# Side-chain substitutions in a minibinder against a putative quinol monooxygenase

The target is a putative quinol monooxygenase from Clostridioides mangenotii.

Target sequence: MIKIIAKFFIKENELDNALNLCERLVVETRKEDGCISYEVYQDKSYKNQIVILEEWKNQDCLDNHSQADHFKYYVPQIVELSKDKTTNFYTKII

Starting minibinder sequence: SRAADRELLEDVLAEAERLIEAGEGESEEALRELKRRAREKYGDGWEQRLARAFIREVKRIEEDHEKVLILMALFQ

Folding the sequences together gives this model.
């Protein structure tokens, strides 16, 4: 299983636009084979900081995700609305 | 600028082509090195500029599936 923490620092005044795109991305992503969870959280203190918390069955499923039409359509737009983005990949060890 | 963003995209596409020709299109090390060079050359905003250029040019480049896969891996 692969856990992903994707953090987006959304540009000023773009939060609603970014969340609208994220909502559509979530709907399509949750339909994918091997998507165990895919959820968007907002930082309690910094409203324009959001994270996508993802869990995928294996690397093949994650590779398919990055090749999906909804990834190609929504993810570049969310990145463009962001000042910065960090993504970290984790495997479960406990 | 639009022209500078397009130049960034073309540099990344050229590098993606070199990786594909070398059989390194799926190499995590090669992709990490590409990101490092892009940040060095274009600065900390390079991902946003690449995304903006991709959105503008998607119809021109979408048929080049191997290069698009590398671009998407950069956004992952």
């Amino acid at each position: 299983m692969i856990k992903i923490i994707a953090k987006f620092f959304i540009k000023e005044n773009e939060l609603d636009n970014a969340l609208n795109l994220c909502e559509r991305l979530v709907v399509e992503t949750r339909k994918e084979d091997g998507c165990i969870s895919y959820e968007v959280y907002q930082d309690k203190s910094y409203k324009n900081q959001i994270v996508i918390l993802e869990e995928w069955k294996n690397q093949d499923c994650l590779d398919n995700h990055s090749q999906a039409d909804h990834f190609k359509y929504y993810v570049p737009q969310i990145v463009e609305l962001s000042k910065d983005k960090t993504t970290n990949f984790y495997t479960k060890i406990i | 600028s639009r022209a500078a963003d397009r130049e960034l995209l073309e540099d990344v596409l050229a590098e993606a082509e070199r990786l594909i020709e070398a059989g390194e299109g799926e190499s995590e090390e090669a992709l990490r090195e590409l990101k490092r060079r892009a940040r060095e050359k274009y600065g900390d905003g390079w991902e946003q500029r690449l995304a903006r250029a991709f959105i503008r040019e998607v119809k021109r480049i979408e048929e080049d599936h191997e290069k698009v896969l590398i671009l998407m891996a950069l956004f992952q």

All structures and outcomes described here are computational predictions that have not been tested experimentally.

1. With Q48S, A51G and L69M together, predicted binding goes down sharply, so the starting design remains the parent sequence, the best so far and the basis of the next round. In that design, binder Gln48 rests against target Lys83, Ala51 against target Pro76, Val79 and Glu80, and Leu69 against target Gln67. The variant cannot be placed reliably. Glycine may cost packing and loosen the binder's third helix, but no substitution can be singled out.

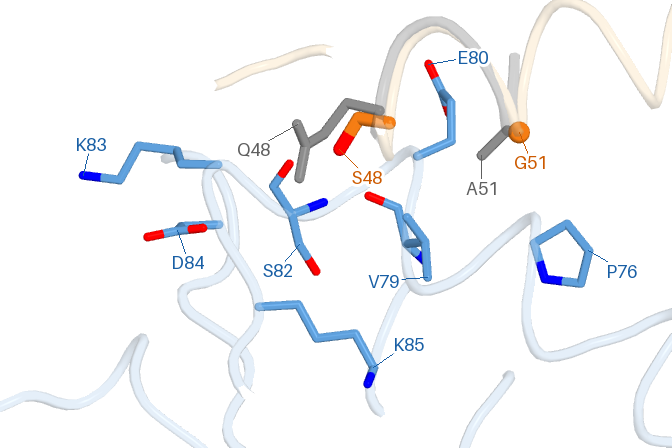
Q48S and A51G overlaid on the parent pose near target Pro76, Val79, Glu80 and Lys83, with old side chains gray, new ones orange and target residues blue. Dashes in these pictures mark polar contacts in a single prediction; the discussion ignores those that don't recur across predictions.

2. If Q48E alone is made, binding is predicted to be severely compromised. Binder Gln48, on the third helix, lies against target Lys83, whereas the glutamate variant finds no convincing position. An acid might be expected to suit a neighbouring lysine, so this contact does not explain the loss.

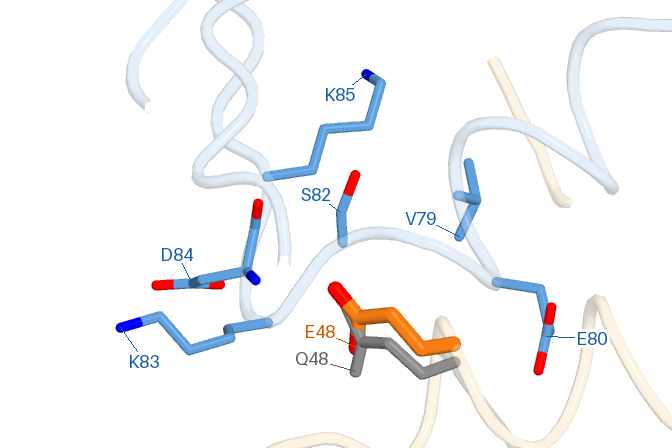
Q48E overlaid on the parent pose, near target Glu80, Lys83 and Asp84.

3. What Q48K does to modelled binding is weaken it greatly. A positive charge replaces the neutral amide beside target Lys83, and again no dependable complex emerges. Repulsion is conceivable, but both charges fare badly in this background, so it cannot be the whole explanation.

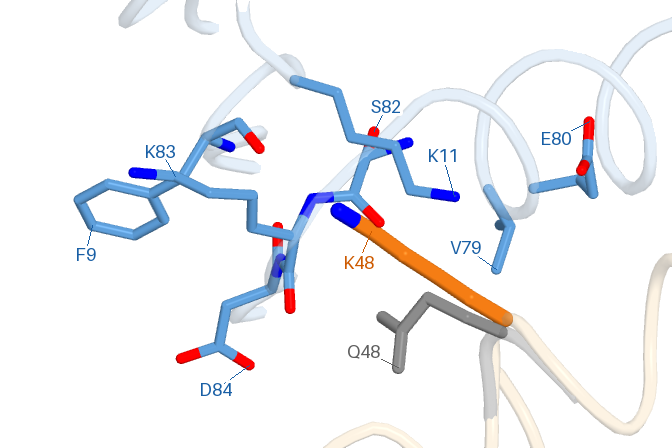
Q48K overlaid on the parent pose, near target Lys11, Glu80 and Lys83.

4. With M72L, computed binding goes down. Leucine on the binder's fourth helix meets target Phe71 and Lys72, as methionine does, while target Lys72 trades its contact with binder Val68 for one with binder Phe54. The longer, more flexible methionine may fit this surface better than a branched side chain, and it is retained.

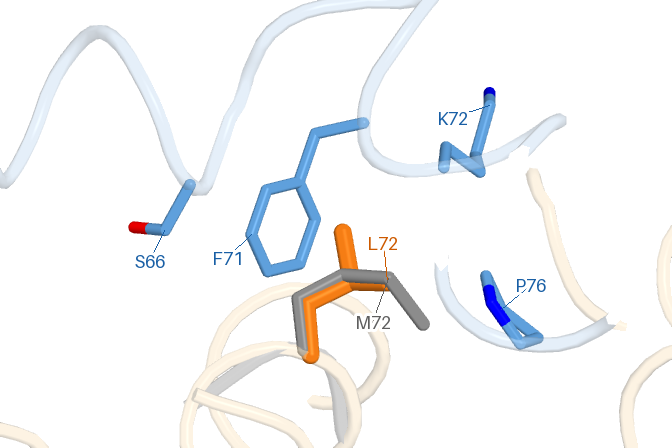
M72L beside target Ser66, Phe71, Lys72 and Pro76.

5. If E26R is made, binding is expected to improve, and the variant becomes the parent sequence. Glu26, in a binder loop, has no persistent partner on the target, whereas arginine lies against target Asp63 and forms a salt bridge with it. The gain plausibly comes from placing a long, positive side chain within reach of this acid.

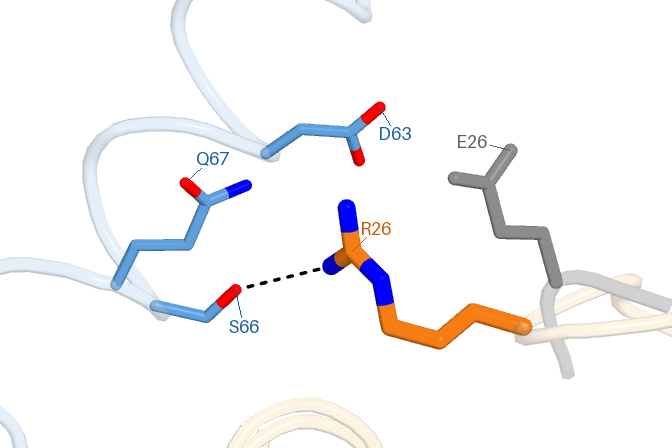
E26R with target Asp63, Ser66 and Gln67.

6. I55A weakens predicted binding drastically. Ile55, on the binder's third helix, covers target Pro76, Gln77 and Glu80, and with alanine the binder has no well-defined placement. The larger hydrocarbon side chain probably supplies packing that a methyl group cannot, since even polar target residues offer aliphatic carbons to rest against.

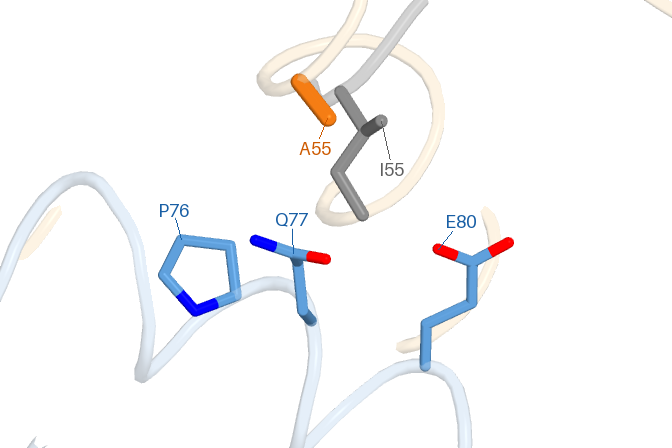
I55A facing target Pro76, Gln77 and Glu80.

7. With V58R, modelled binding goes up, and the substitution is carried forward. Val58 on the binder's third helix makes no lasting contact, but arginine donates a hydrogen bond to the backbone of target Lys72 and leans on target Tyr73. Its greater reach is a likely advantage. Elsewhere, binder Met72 gains contact with target Ser66, and binder Gln48 leaves target Lys83.

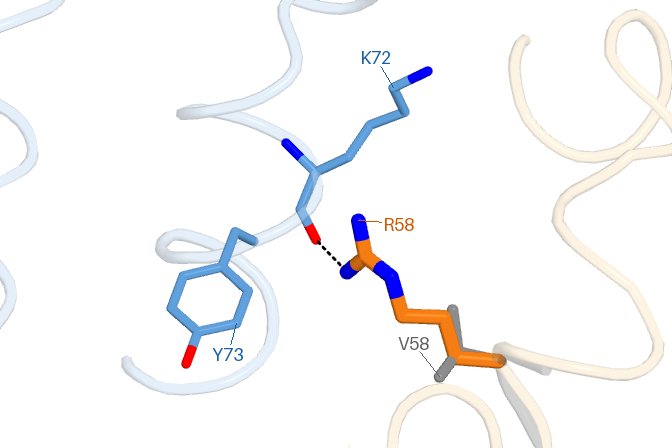
V58R with target Lys72 and Tyr73.

8. If A51F is made, binding is expected to suffer badly. Binder Ala51 sits against target Pro76, Val79 and Glu80, and the phenylalanine variant yields no trustworthy arrangement. The two helices probably approach closely here, leaving room for a methyl group but too little for an aromatic ring.

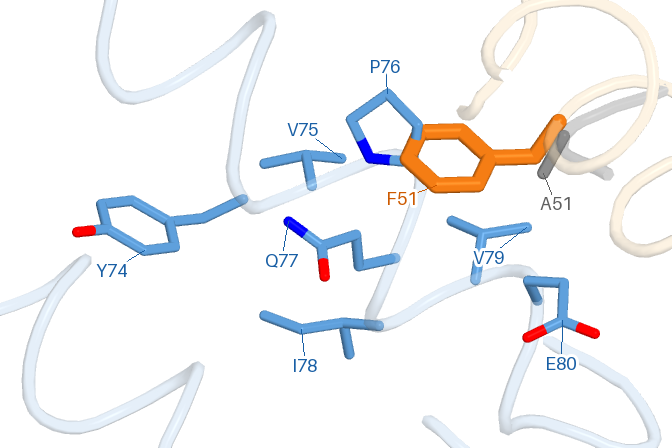
A51F overlaid on the parent pose, near target Pro76, Val79 and Glu80.

9. Together, R26Y, M72A and L74E greatly weaken computed binding, and the binder's position becomes uncertain. Tyrosine cannot keep the salt bridge to target Asp63, and alanine removes most of a side chain that touches target Ser66, Phe71, Lys72 and Pro76. Binder Leu74 only grazes target Lys85. The first two changes look more costly, but this round does not separate them.

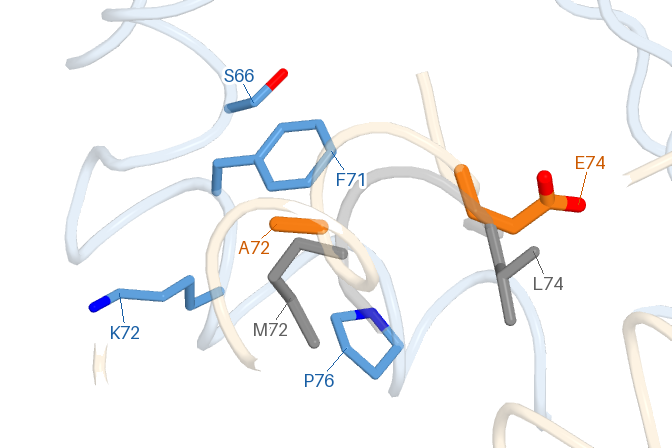
M72A and L74E, with target Ser66, Phe71, Lys72 and Pro76.

10. With R52E, predicted binding goes down. Both side chains extend from the binder's third helix to target Glu80, but glutamate brings a negative charge close to that acid, which is probably unfavourable. Binder Arg58 also loses target Tyr73 and binder Gln76 loses target Phe89, although binder Val68 gains contact with target Lys72.

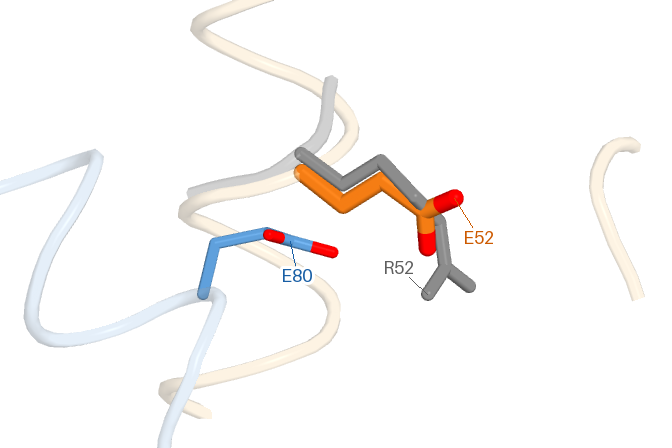
R52E beside target Glu80.

11. If Q48E is made in the present parent sequence, binding is predicted to improve, and the substitution is kept. Binder Gln48 now rests on target Glu80. Glutamate keeps that contact despite the like charge, adds target Ser82 and Lys11, and forms a salt bridge with the lysine, while binder Arg58 loses target Tyr73. The same substitution fares very poorly in round 2, so its value appears to depend on the arginines since introduced at binder positions 26 and 58, singly or together.

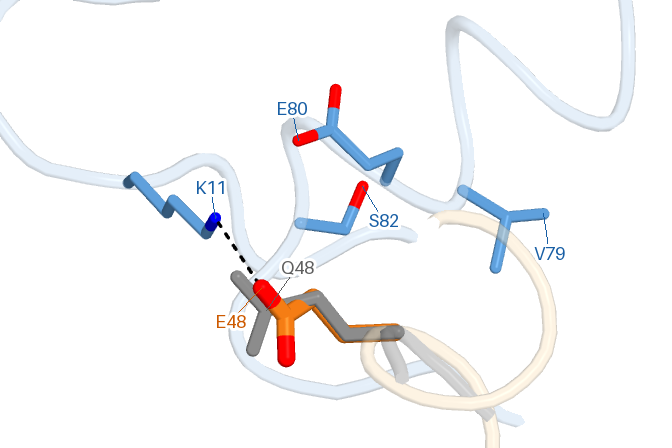
Q48E with target Lys11, Val79, Glu80 and Ser82.

12. The combination of G45N, E47M and R58G leaves modelled binding about as it is, and is not adopted. Binder loop position 45 only brushes target Lys83 either way. Met47 removes a negative charge near target Asp84 but scarcely reaches target Val79 and Lys85, and Gly58 gives up the hydrogen bond to target Lys72. Binder Arg52 gains a salt bridge to target Glu80, while binder Arg26 loses its bridge to target Asp63 and binder Glu48 leaves target Ser82. Gains and losses may cancel.

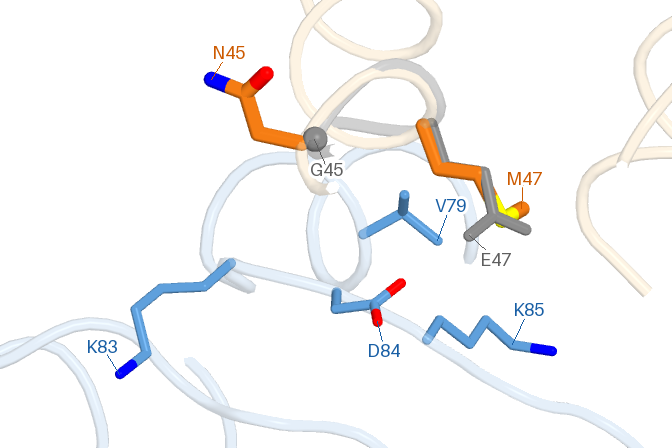
E47M and G45N near target Val79, Lys83, Asp84 and Lys85.

13. With L69T, L71I and Q76L, computed binding goes up, and all three enter the parent sequence. On the binder's fourth helix, Thr69 keeps the contact with target Gln67, and position 71 has no consistent partner before or after. At the binder's C-terminus, Leu76 preserves the backbone hydrogen bonds to target Lys85 and Thr87 and extends the packing from target Leu62 and Phe71 to Ser66 and Phe89. Binder Phe75 gains target Phe71, while binder Met72 loses target Ser66. Leucine's fit to this largely hydrophobic patch is a plausible cause, though it is not tested alone.

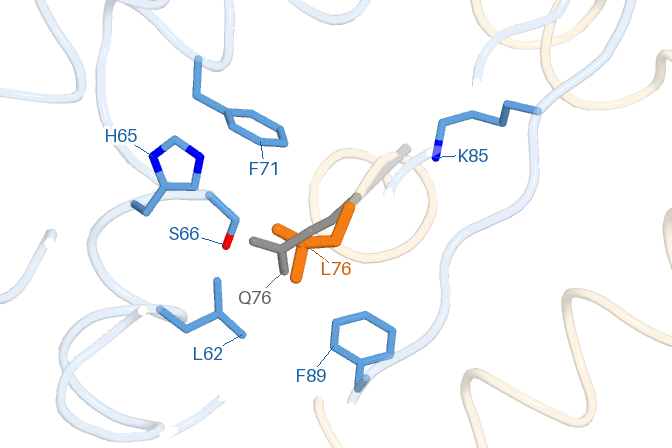
Q76L among target Leu62, Ser66, Phe71, Lys85 and Phe89.

14. If E48I is made, binding is expected to be essentially untouched, and glutamate stays. Binder Glu48 contacts target Lys11, Glu80 and Ser82, whereas isoleucine lies along target Val79, Ser82, Lys83 and Asp84. The new packing apparently compensates for the lost salt bridge to target Lys11, suggesting that charge is not indispensable here.

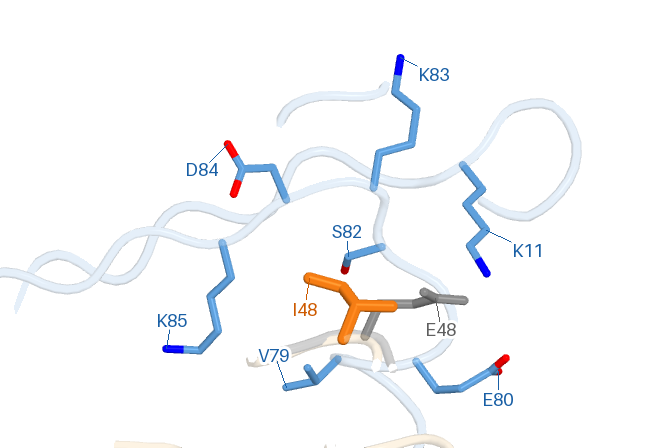
E48I with target Lys11, Val79, Ser82, Lys83 and Asp84.

15. G45S leaves predicted binding much as it is, and the parent sequence is unchanged. Binder Gly45 makes only glancing contact with target Lys83 and Asp84, and serine has no stable partner. This loop position seems too peripheral for a small polar side chain to matter.

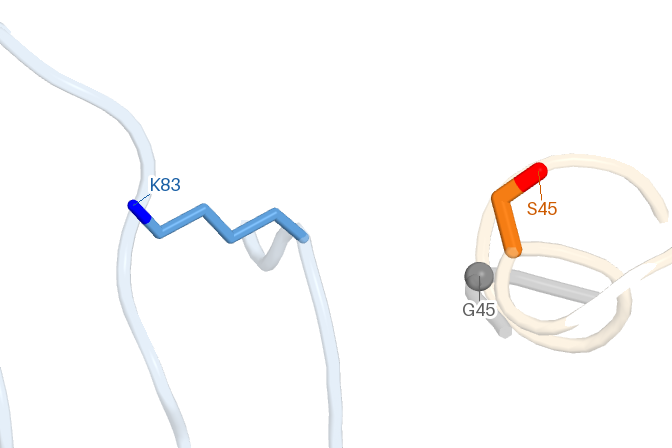
G45S near target Lys83.

16. With R52M, modelled binding goes down steeply. Binder Arg52 lies against target Glu80, despite the nearby positive charge of target Lys11, whereas methionine holds no regular contact and the binder shifts on the target. Because even glutamate keeps the contact and costs less in round 10, a polar side chain may suit this charged neighbourhood better than a hydrophobic one, although the backgrounds differ.

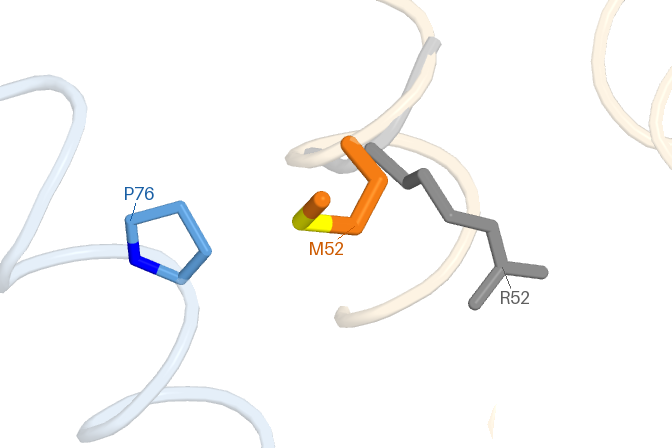
R52M near target Pro76, with the parent binder overlaid on the variant's pose.

17. If L76K is made, binding is predicted to be compromised. Lysine forms a salt bridge with target Glu54 and still touches target Leu62, Phe71 and Phe89, but the contact with target Ser66 and the backbone hydrogen bonds to target Lys85 and Thr87 disappear. Binder Phe75 also loses target Phe71. The new ion pair probably cannot repay the lost anchoring and the cost of placing a charge among nonpolar residues.

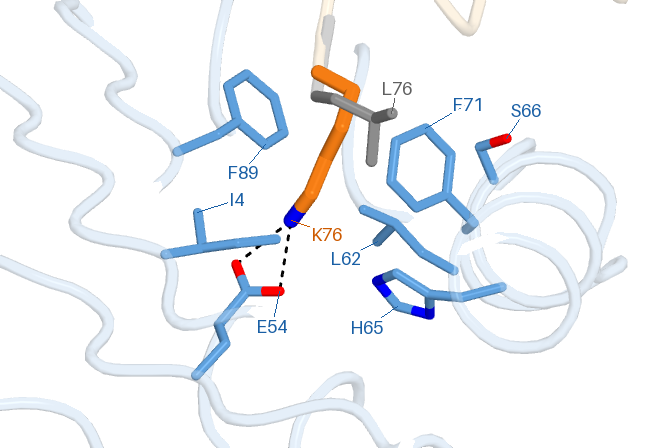
L76K with target Glu54, Leu62, Phe71 and Phe89.

The best design is the one from round 13, which carries E26R, Q48E, V58R, L69T, L71I and Q76L. It is predicted to bind far better than the starting design, with a confidently modelled interface.

Final sequence: SRAADRELLEDVLAEAERLIEAGEGRSEEALRELKRRAREKYGDGWEERLARAFIRERKRIEEDHEKVTIIMALFL

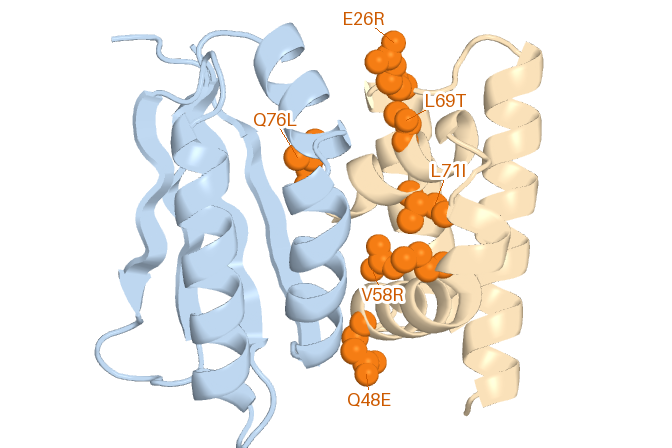
The final complex, with the target pale blue, the binder pale orange and side chains that differ from the start as orange spheres.

The predictions favour a binder that lays nonpolar side chains along the target's helical surface from Phe71 to Glu80. Binder Ala51, Phe54, Ile55, Met72 and Phe75 form this core around target Pro76. Position 51 appears to need a small side chain, position 55 needs more bulk than alanine, and position 72 prefers methionine to leucine. At the binder's C-terminus, the favoured arrangement combines backbone hydrogen bonds to target Lys85 and Thr87 with a leucine against target Leu62, Phe71 and Phe89.

Around this core, the predictions favour long, charged binder side chains: Arg52 against target Glu80, Arg58 reaching the backbone of target Lys72, and Arg26, although its bridge to target Asp63 does not persist in the final model. With these in place, binder position 48 accepts either glutamate paired with target Lys11 or a well-packed isoleucine, while position 45 matters little. The changes to avoid are enlarging binder Ala51, trimming Ile55, replacing Arg52 with methionine or glutamate, and trading the terminal backbone hydrogen bonds for a salt bridge.